An exposed methionine sits at the centre of a largely hydrophobic, helical patch on the target, a DUF4440 domain-containing protein from Chloroflexota. All structures and binding outcomes described here were computed from models of the complex, and none was measured.

Target sequence: MSADPNIDEIVHRHGKAIVSMDIGQIMTDLMPEAMTKLQQAAGGGAAVQIHSYELLGHTRDGEDEVYDVKYIGPQSFTVRARWRRFGSEWKIADADIIARD

Starting minibinder, 83 residues: SMEEEILKYKDENVKDIIKDAEKIVEKYADSEKQLEKQAKKLAEKYVEKLRKKGKSEKFLRQAYKALLPFVSFIIPLLLIRRQ

Predicted structure:
């Protein structure tokens, strides 16, 4: 039995990647559709440096694990990220910005 | 599946795609029009590699649709890091 990280650990890895600008890890975690939605929600504005993140909530929805994560920076925002397994890996299959400061 | 194969290809090449995108940003940071043009060319470069491996035209169209968002997403992140 392989020891896969649990989804909480993977969500934290993604949050840390955002804060540290680990572009490779960020791109590995995201599905194209989620990436497109986030780009559209940004409205063509420049991305901003994120200083920290906070997990606000977690809901299981069938096979999906849905996390609400607040990203804290000059303008804070909350993402509802829908994680889904693809083979042996978890990836963000959908994402919505659900709050902006 | 085709989607899974394309994702594996993207994951295997993400470091190289980032390196190529860094060169684009370094040269064209001040031109949104050129960044958009170069992002498309970069996605096409990686699709052409799949064509040389004998992938079908249907596969290649799907790969382009998947890769272009990744390349286009990387560029704004690199612009922030550059500043």
């Amino acid at each position: 039995m392989s020891a896969d990280p649990n989804i909480d650990e993977i969500v934290h890895r993604h949050g840390k990647a955002i804060v540290s600008m680990d572009i490779g890890q960020i791109m590995t975690d995201l599905m194209p559709e989620a990436m497109t939605k986030l780009q559209q929600a940004a409205g063509g504005g420049a991305a901003v440096q994120i200083h920290s993140y906070e997990l606000l909530g977690h809901t299981r929805d069938g096979e999906d694990e849905v996390y609400d994560v607040k990203y804290i920076g000059p303008q804070s925002f909350t993402v509802r990220a829908r994680w889904r397994r693809f083979g042996s890996e978890w990836k963000i299959a959908d994402a919505d910005i659900i709050a902006r400061d | 599946s085709m989607e899974e194969e394309i994702l594996k290809y993207k994951d295997e090449n993400v470091k190289d795609i980032i390196k190529d995108a860094e060169k684009i940003v370094e040269k064209y940071a001040d031109s949104e029009k050129q960044l958009e043009k170069q992002a498309k060319k970069l996605a096409e470069k990686y699709v052409e590699k799949l064509r040389k491996k004998g992938k079908s035209e249907k596969f290649l169209r799907q790969a382009y649709k998947a890769l272009l968002p990744f390349v286009s997403f990387i560029i704004p992140l690199l612009l922030i890091r550059r500043q």

The binder laid helices 1 and 3 around that methionine, target Met27. Each variant was compared with the template, meaning the best design up to that point, and its edits were carried forward only where stated.

The first variant was K10T/F70W. In binder helix 1, Lys10 hydrogen-bonded to the backbone of target Met27, while in helix 3 Phe70 rested on target Met27 and Met35. The pair was predicted to weaken binding. Trp70 added contact with target Pro32, but Thr10 had no stable partner. The lost hydrogen bond, the larger ring or both may have been responsible.

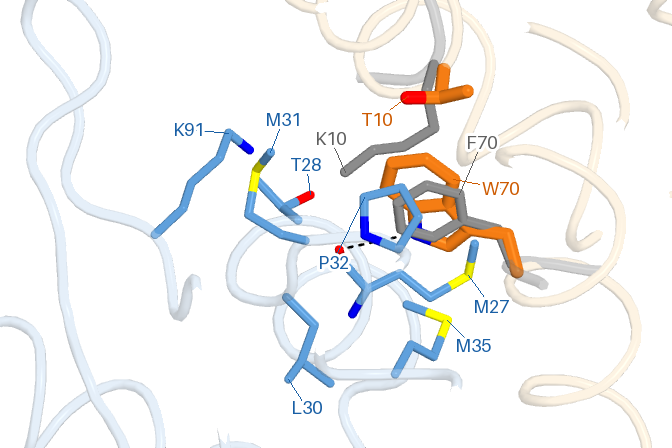
K10T/F70W is shown near target Met27, Pro32 and Met35, with old side chains gray, new ones orange and target residues blue. Each close-up shows one of several predicted models, with close polar atoms joined by dashes; the discussion ignores those that don't recur across predictions.

D11L/I74Y replaced binder Asp11, which formed a salt bridge with target Lys91, and Ile74, which lay against target Ile23 and Met27. The result was a large predicted loss. The binder could not be placed reliably, so no new contacts could be read. Removing an ion pair and crowding the hydrophobic patch were both plausible causes.

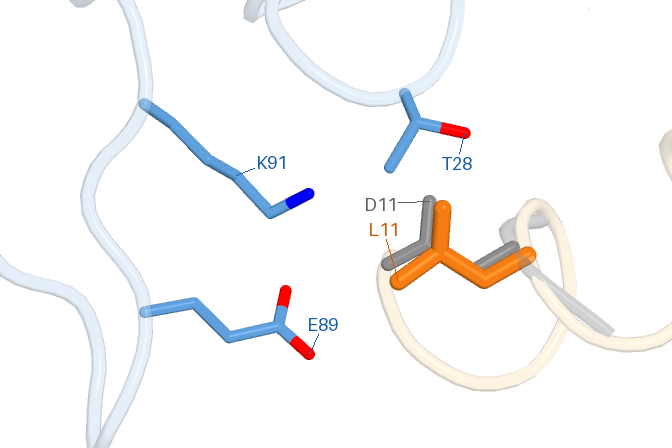
D11L is overlaid on the template's pose beside target Thr28, Glu89 and Lys91.

In E3L/S72T, the binder gave up Glu3, near the similarly charged target Glu33, and Ser72, whose backbone hydrogen-bonded to target Gln39. These edits were predicted to be tolerated. Leu3 met target Met31, whereas Thr72 only grazed Gln39. Their effects may have cancelled, or both may have been small.

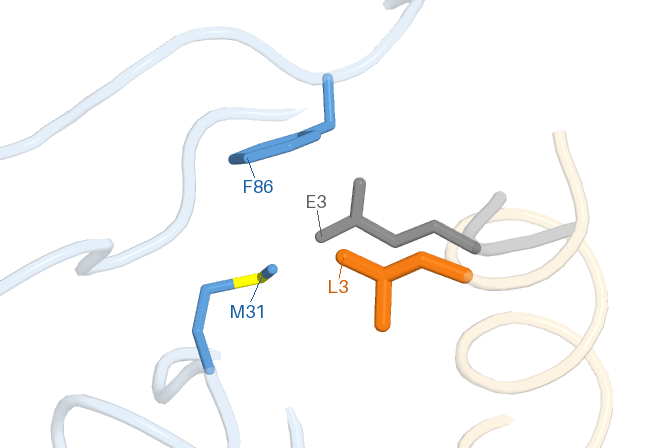
E3L is shown with target Met31 and Phe86.

E3D shortened the same binder glutamate near target Glu33 while keeping its charge. Predicted binding was essentially unchanged. Asp3 made no lasting contact, suggesting that this end of helix 1 demanded little of the side chain.

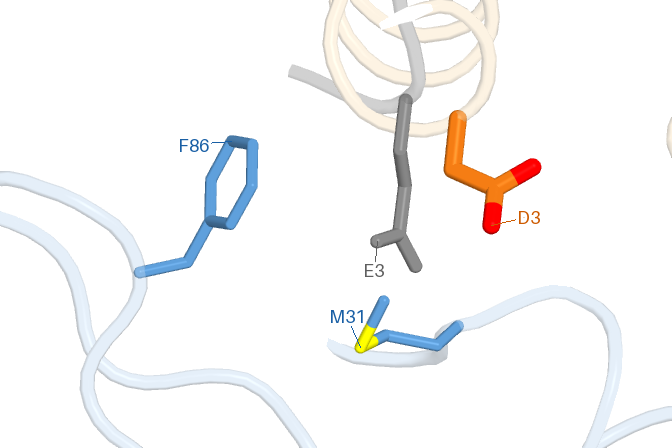
E3D is shown with target Met31 and Phe86.

V14L/I74P changed binder Val14, which only brushed target Gly24, Met27 and Thr28, together with Ile74, which lay on target Ile23 and Met27. This variant was predicted to strengthen binding and became the template. Leu14 settled against target Met27 and Thr28, and Pro74 kept the partners of the isoleucine. The longer leucine plausibly filled a gap, although the proline may also have adjusted helix 3, and neither edit was tested alone.

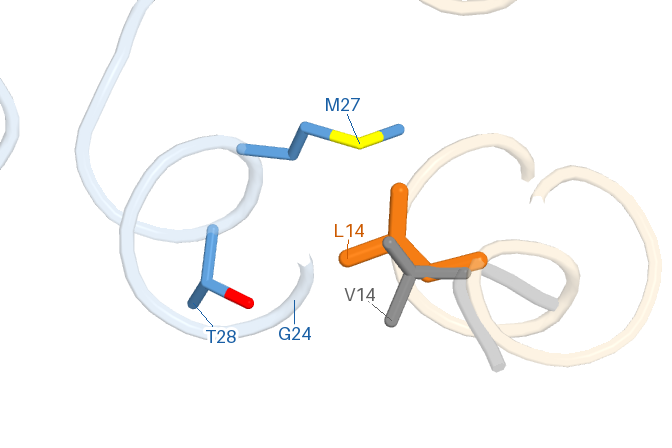
V14L is shown with target Gly24, Met27 and Thr28.

P74F put an aromatic ring where the binder's proline touched target Ile23 and Met27. The variant was expected to be a weaker binder. Phe74 retained both partners, but binder Phe73 left target Ile23 and binder Ile18 left target Met27. The ring may have been too bulky to fit without disturbing its neighbours.

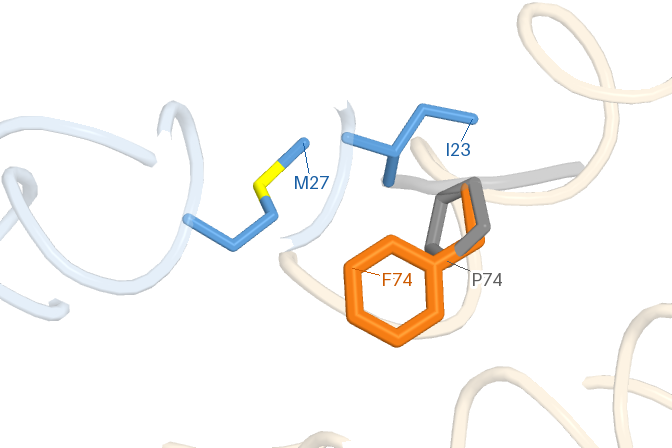
P74F is shown with target Ile23 and Met27.

Near the end of helix 3, R81A removed an arginine that hydrogen-bonded to the backbone of target Met21. The edit was predicted to be tolerated. Ala81 had no consistent partner, so the bond was probably worth little, as is common at an interface rim where water competes.

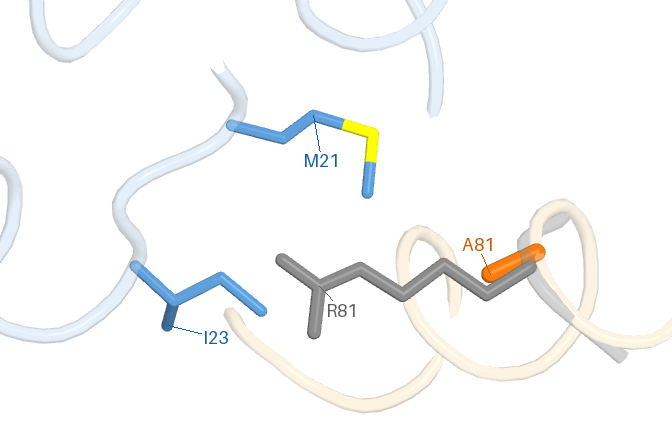
R81A is shown with target Met21 and Ile23.

Binder Phe73, nestled among target Ile23, Ile26, Met27 and Met35, was exchanged in F73H. A predicted loss followed. His73 held only Met27 and Met35 of that group, and its polar ring was probably a poor match for such nonpolar surroundings.

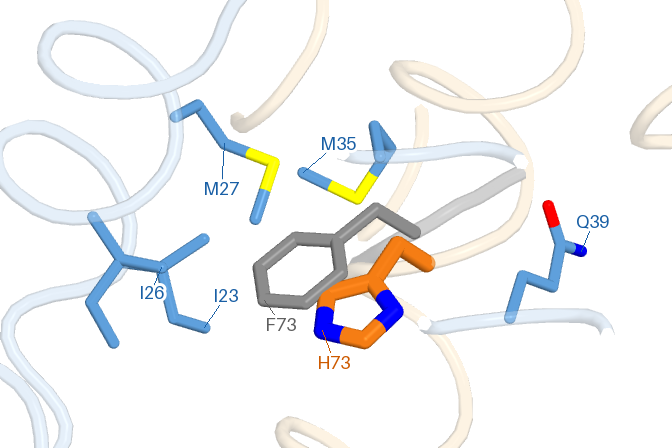
F73H is shown with target Ile23, Ile26, Met27 and Met35.

P74Y placed tyrosine at the binder position facing target Ile23 and Met27. It was predicted to be severely damaging. Tyr74 touched both residues, but binder Ile18, Pro69 and Phe73 each lost a contact. As with phenylalanine, bulk was the likely problem, perhaps compounded by a hydroxyl group on a hydrophobic surface.

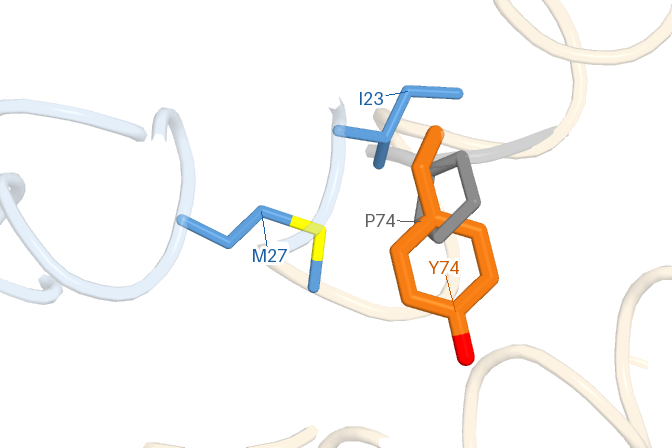
P74Y is shown with target Ile23 and Met27.

A66Y/F73G enlarged binder Ala66, which touched target Pro32, and removed the Phe73 ring from among target Ile23, Ile26, Met27 and Met35. Predicted binding stayed about level. Gly73 made only glancing contact, while Tyr66 covered target Met31 and Pro32. The tyrosine may have compensated for the missing ring, but the contacts did not fully explain this tolerance.

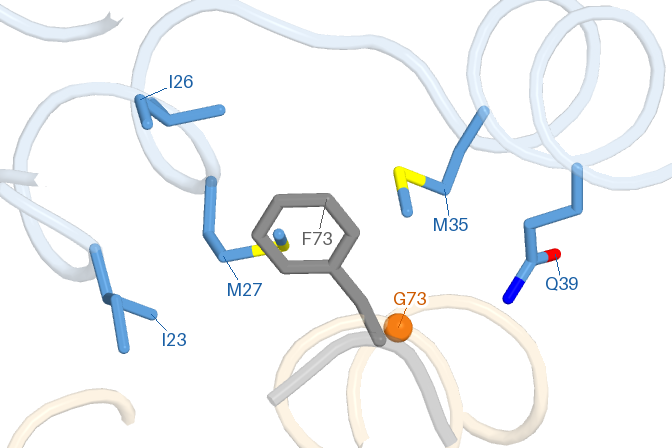
F73G is shown with target Ile26, Met27, Met35 and Gln39.

F70A truncated a binder phenylalanine that by then touched target Met27, Leu30, Met31, Pro32 and Met35. The edit was predicted to be advantageous and was carried into the template. Ala70 scarcely reached the target, but binder Phe73 traded target Ile23 for Leu30 and Gln39, and binder Ile80 reached target Met21. Despite its broad contact, the ring at position 70 may have kept helix 3 from seating comfortably.

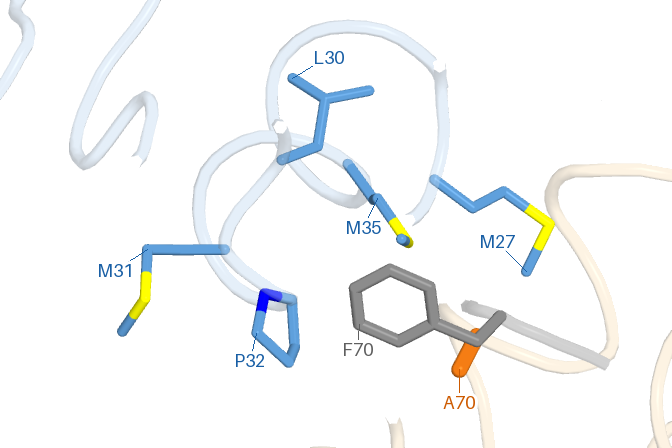
F70A is shown with target Met27, Leu30, Met31, Pro32 and Met35.

L14F/A70M enlarged binder Leu14, which lay on target Gly24, Met27 and Thr28, and Ala70, which skimmed target Met27 and Met35. Binding was predicted to weaken. Phe14 kept only target Gly24, while Met70 reached Pro32 and Met35. A rigid ring may have fitted less well than leucine, and refilling position 70 may have restored the crowding.

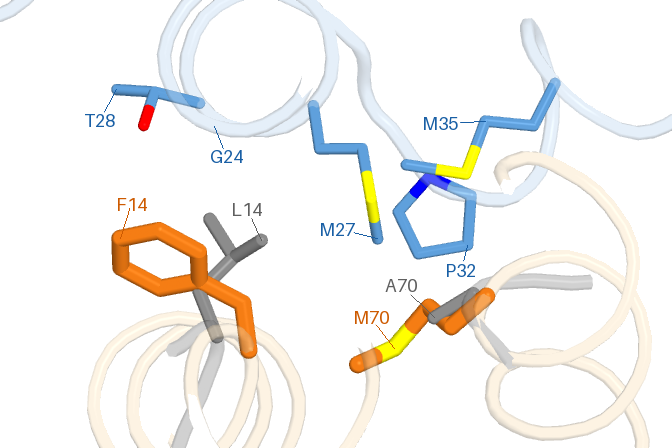
L14F/A70M is shown with target Gly24, Met27, Thr28, Pro32 and Met35.

P69T/P74Y replaced prolines in helix 3 that touched target Pro32 and Met27, respectively. This variant was expected to be a much weaker binder. Thr69 added target Met35 and Tyr74 added target Ile23, but binder Lys10 lost a hydrogen bond to the backbone of target Leu30. Tyrosine was the likelier cause, given its large predicted loss when introduced alone.

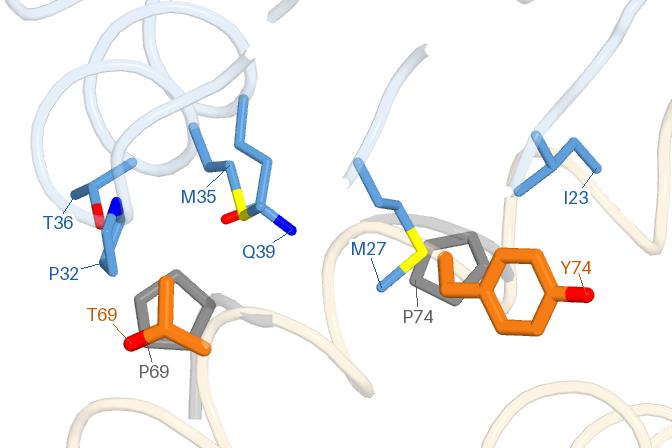
P69T/P74Y is shown with target Ile23, Met27, Pro32 and Met35.

D11R/L77M reversed the charge of binder Asp11, which paired with target Lys91 close to Glu89, and altered Leu77, which rested on target Ile23. The combination was predicted to be damaging. Met77 stayed on Ile23, whereas Arg11 merely grazed target Thr28 and formed no bridge to Glu89. Loss of the original salt bridge was a reasonable explanation, though it was not isolated.

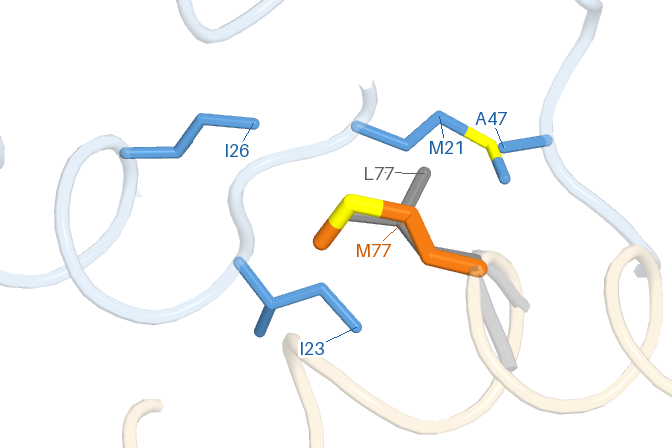
L77M is shown with target Met21, Ile23, Ile26 and Ala47.

A66V/R81Y changed binder Ala66, on target Pro32, and Arg81, which touched target Ile23 and bonded to the Met21 backbone. The outcome was a predicted loss. Val66 remained on Pro32 and Tyr81 leaned on Met21 without the hydrogen bond, while binder Glu3 and Lys10 lost contacts. Since alanine had been tolerated at position 81, added bulk at either site seemed a likelier cause than the missing bond.

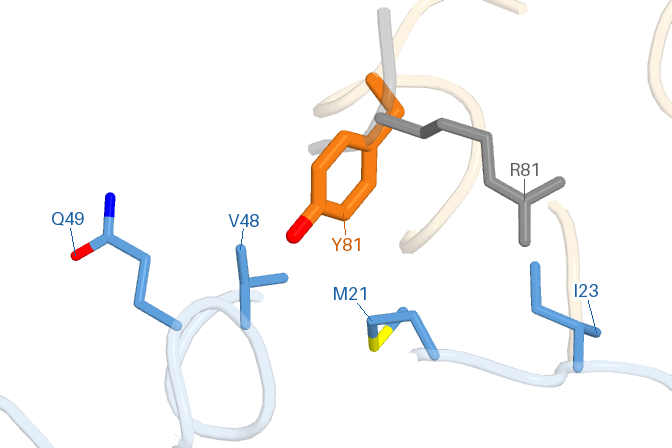
R81Y is shown with target Met21, Ile23, Val48 and Gln49.

K10W/F73Y replaced binder Lys10, bonded to the backbones of target Met27 and Leu30, and Phe73, surrounded by target Ile26, Met27, Leu30, Met35 and Gln39. It was predicted to weaken binding sharply. Tyr73 kept the same neighbours, and Trp10 lay on target Met27, Pro32 and Met35 without the hydrogen bonds. Either edit could have left a polar group covered and unpaired, whether a target carbonyl or the new hydroxyl.

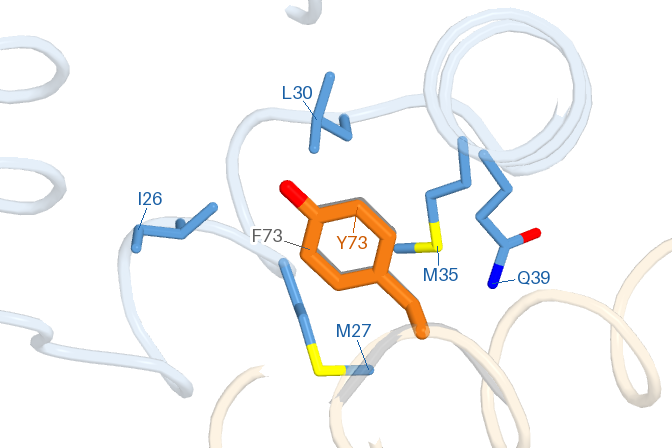
F73Y is shown with target Ile26, Met27, Leu30, Met35 and Gln39.

P74L/P76M exchanged binder Pro74, on target Met27, and Pro76, which hardly reached target Ala47. This brought a predicted gain, and both edits entered the template. Leu74 stayed on Met27, Met76 met target Gln39, and binder Leu77 gained target Ile26. Binder Glu4 also hydrogen-bonded to the backbone of target Gly87. Replacing prolines with helix-favoring residues may have regularized helix 3 and improved its packing, though the share of each edit was unknown.

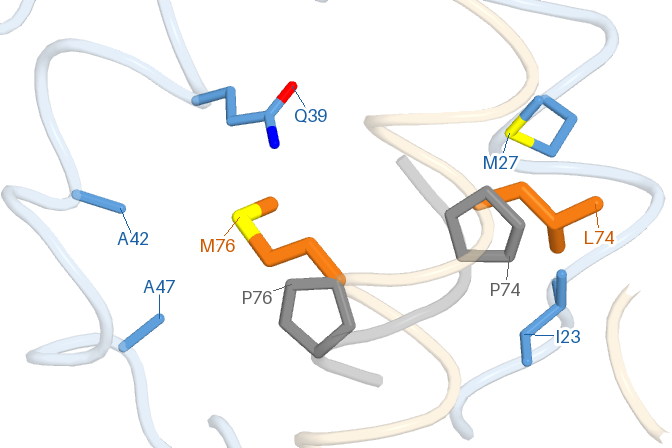
P74L/P76M is shown with target Ile23, Met27, Gln39 and Ala47.

K10R/S72R introduced arginines at binder Lys10, bonded to the backbone of target Met27, and Ser72, in faint contact with target Gln39. The pair was predicted to be tolerated but brought no clear gain, so the template was kept. Arg10 bonded to the backbones of target Met27, Thr28 and Leu30, while Arg72 remained marginal. The added bonds may only have repaid the cost of displacing water.

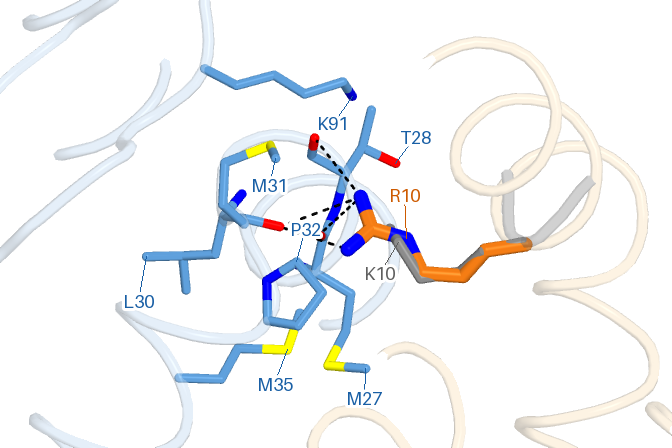
K10R is shown with target Met27, Thr28, Leu30 and Lys91.

The best design overall carried V14L/F70A/I74L/P76M. It had a confidently modelled interface and was expected to be a far stronger binder than the start.

Final sequence: SMEEEILKYKDENLKDIIKDAEKIVEKYADSEKQLEKQAKKLAEKYVEKLRKKGKSEKFLRQAYKALLPAVSFLIMLLLIRRQ

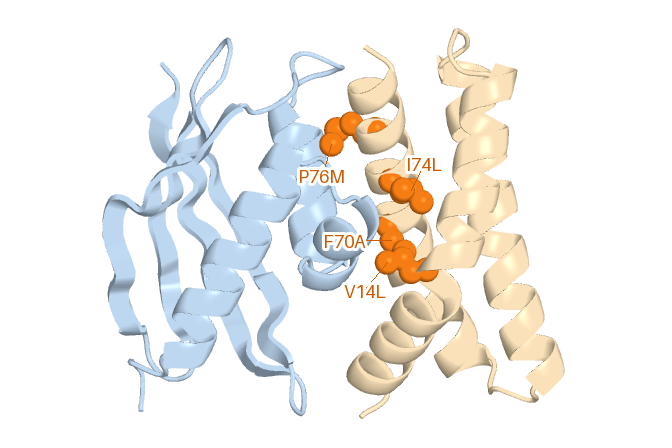
The final complex is shown with the target pale blue, the binder pale orange and side chains that differ from the start as orange spheres.

Overall, the predictions favored medium-sized aliphatic side chains over target Ile23 and Met27, supplied by binder Leu14, Ile18, Leu74, Leu77 and Leu78. Alanine was preferred at binder position 70, next to Phe73 on target Met27, Leu30 and Met35, although that ring was dispensable in the variant with Tyr66. Binder Leu7 covered target Met31, Pro32 and Phe86, while binder Met76 and Ile80 extended the interface to target Gln39, Ala47 and Val48. The favored polar features, inferred from paired edits, were lysine or arginine at binder position 10 to bond with the target backbone, and Asp11 opposite target Lys91. Binder positions 3 and 72 were permissive, and position 81 accepted alanine.

The predictions most clearly disfavored aromatic rings at binder position 74, especially tyrosine, along with phenylalanine at 70 and histidine at 73. With less certainty, they argued against rings at binder positions 10 and 14 and against giving up the salt bridge. A side chain that left room for its neighbours often fared better than one that simply touched more of the target.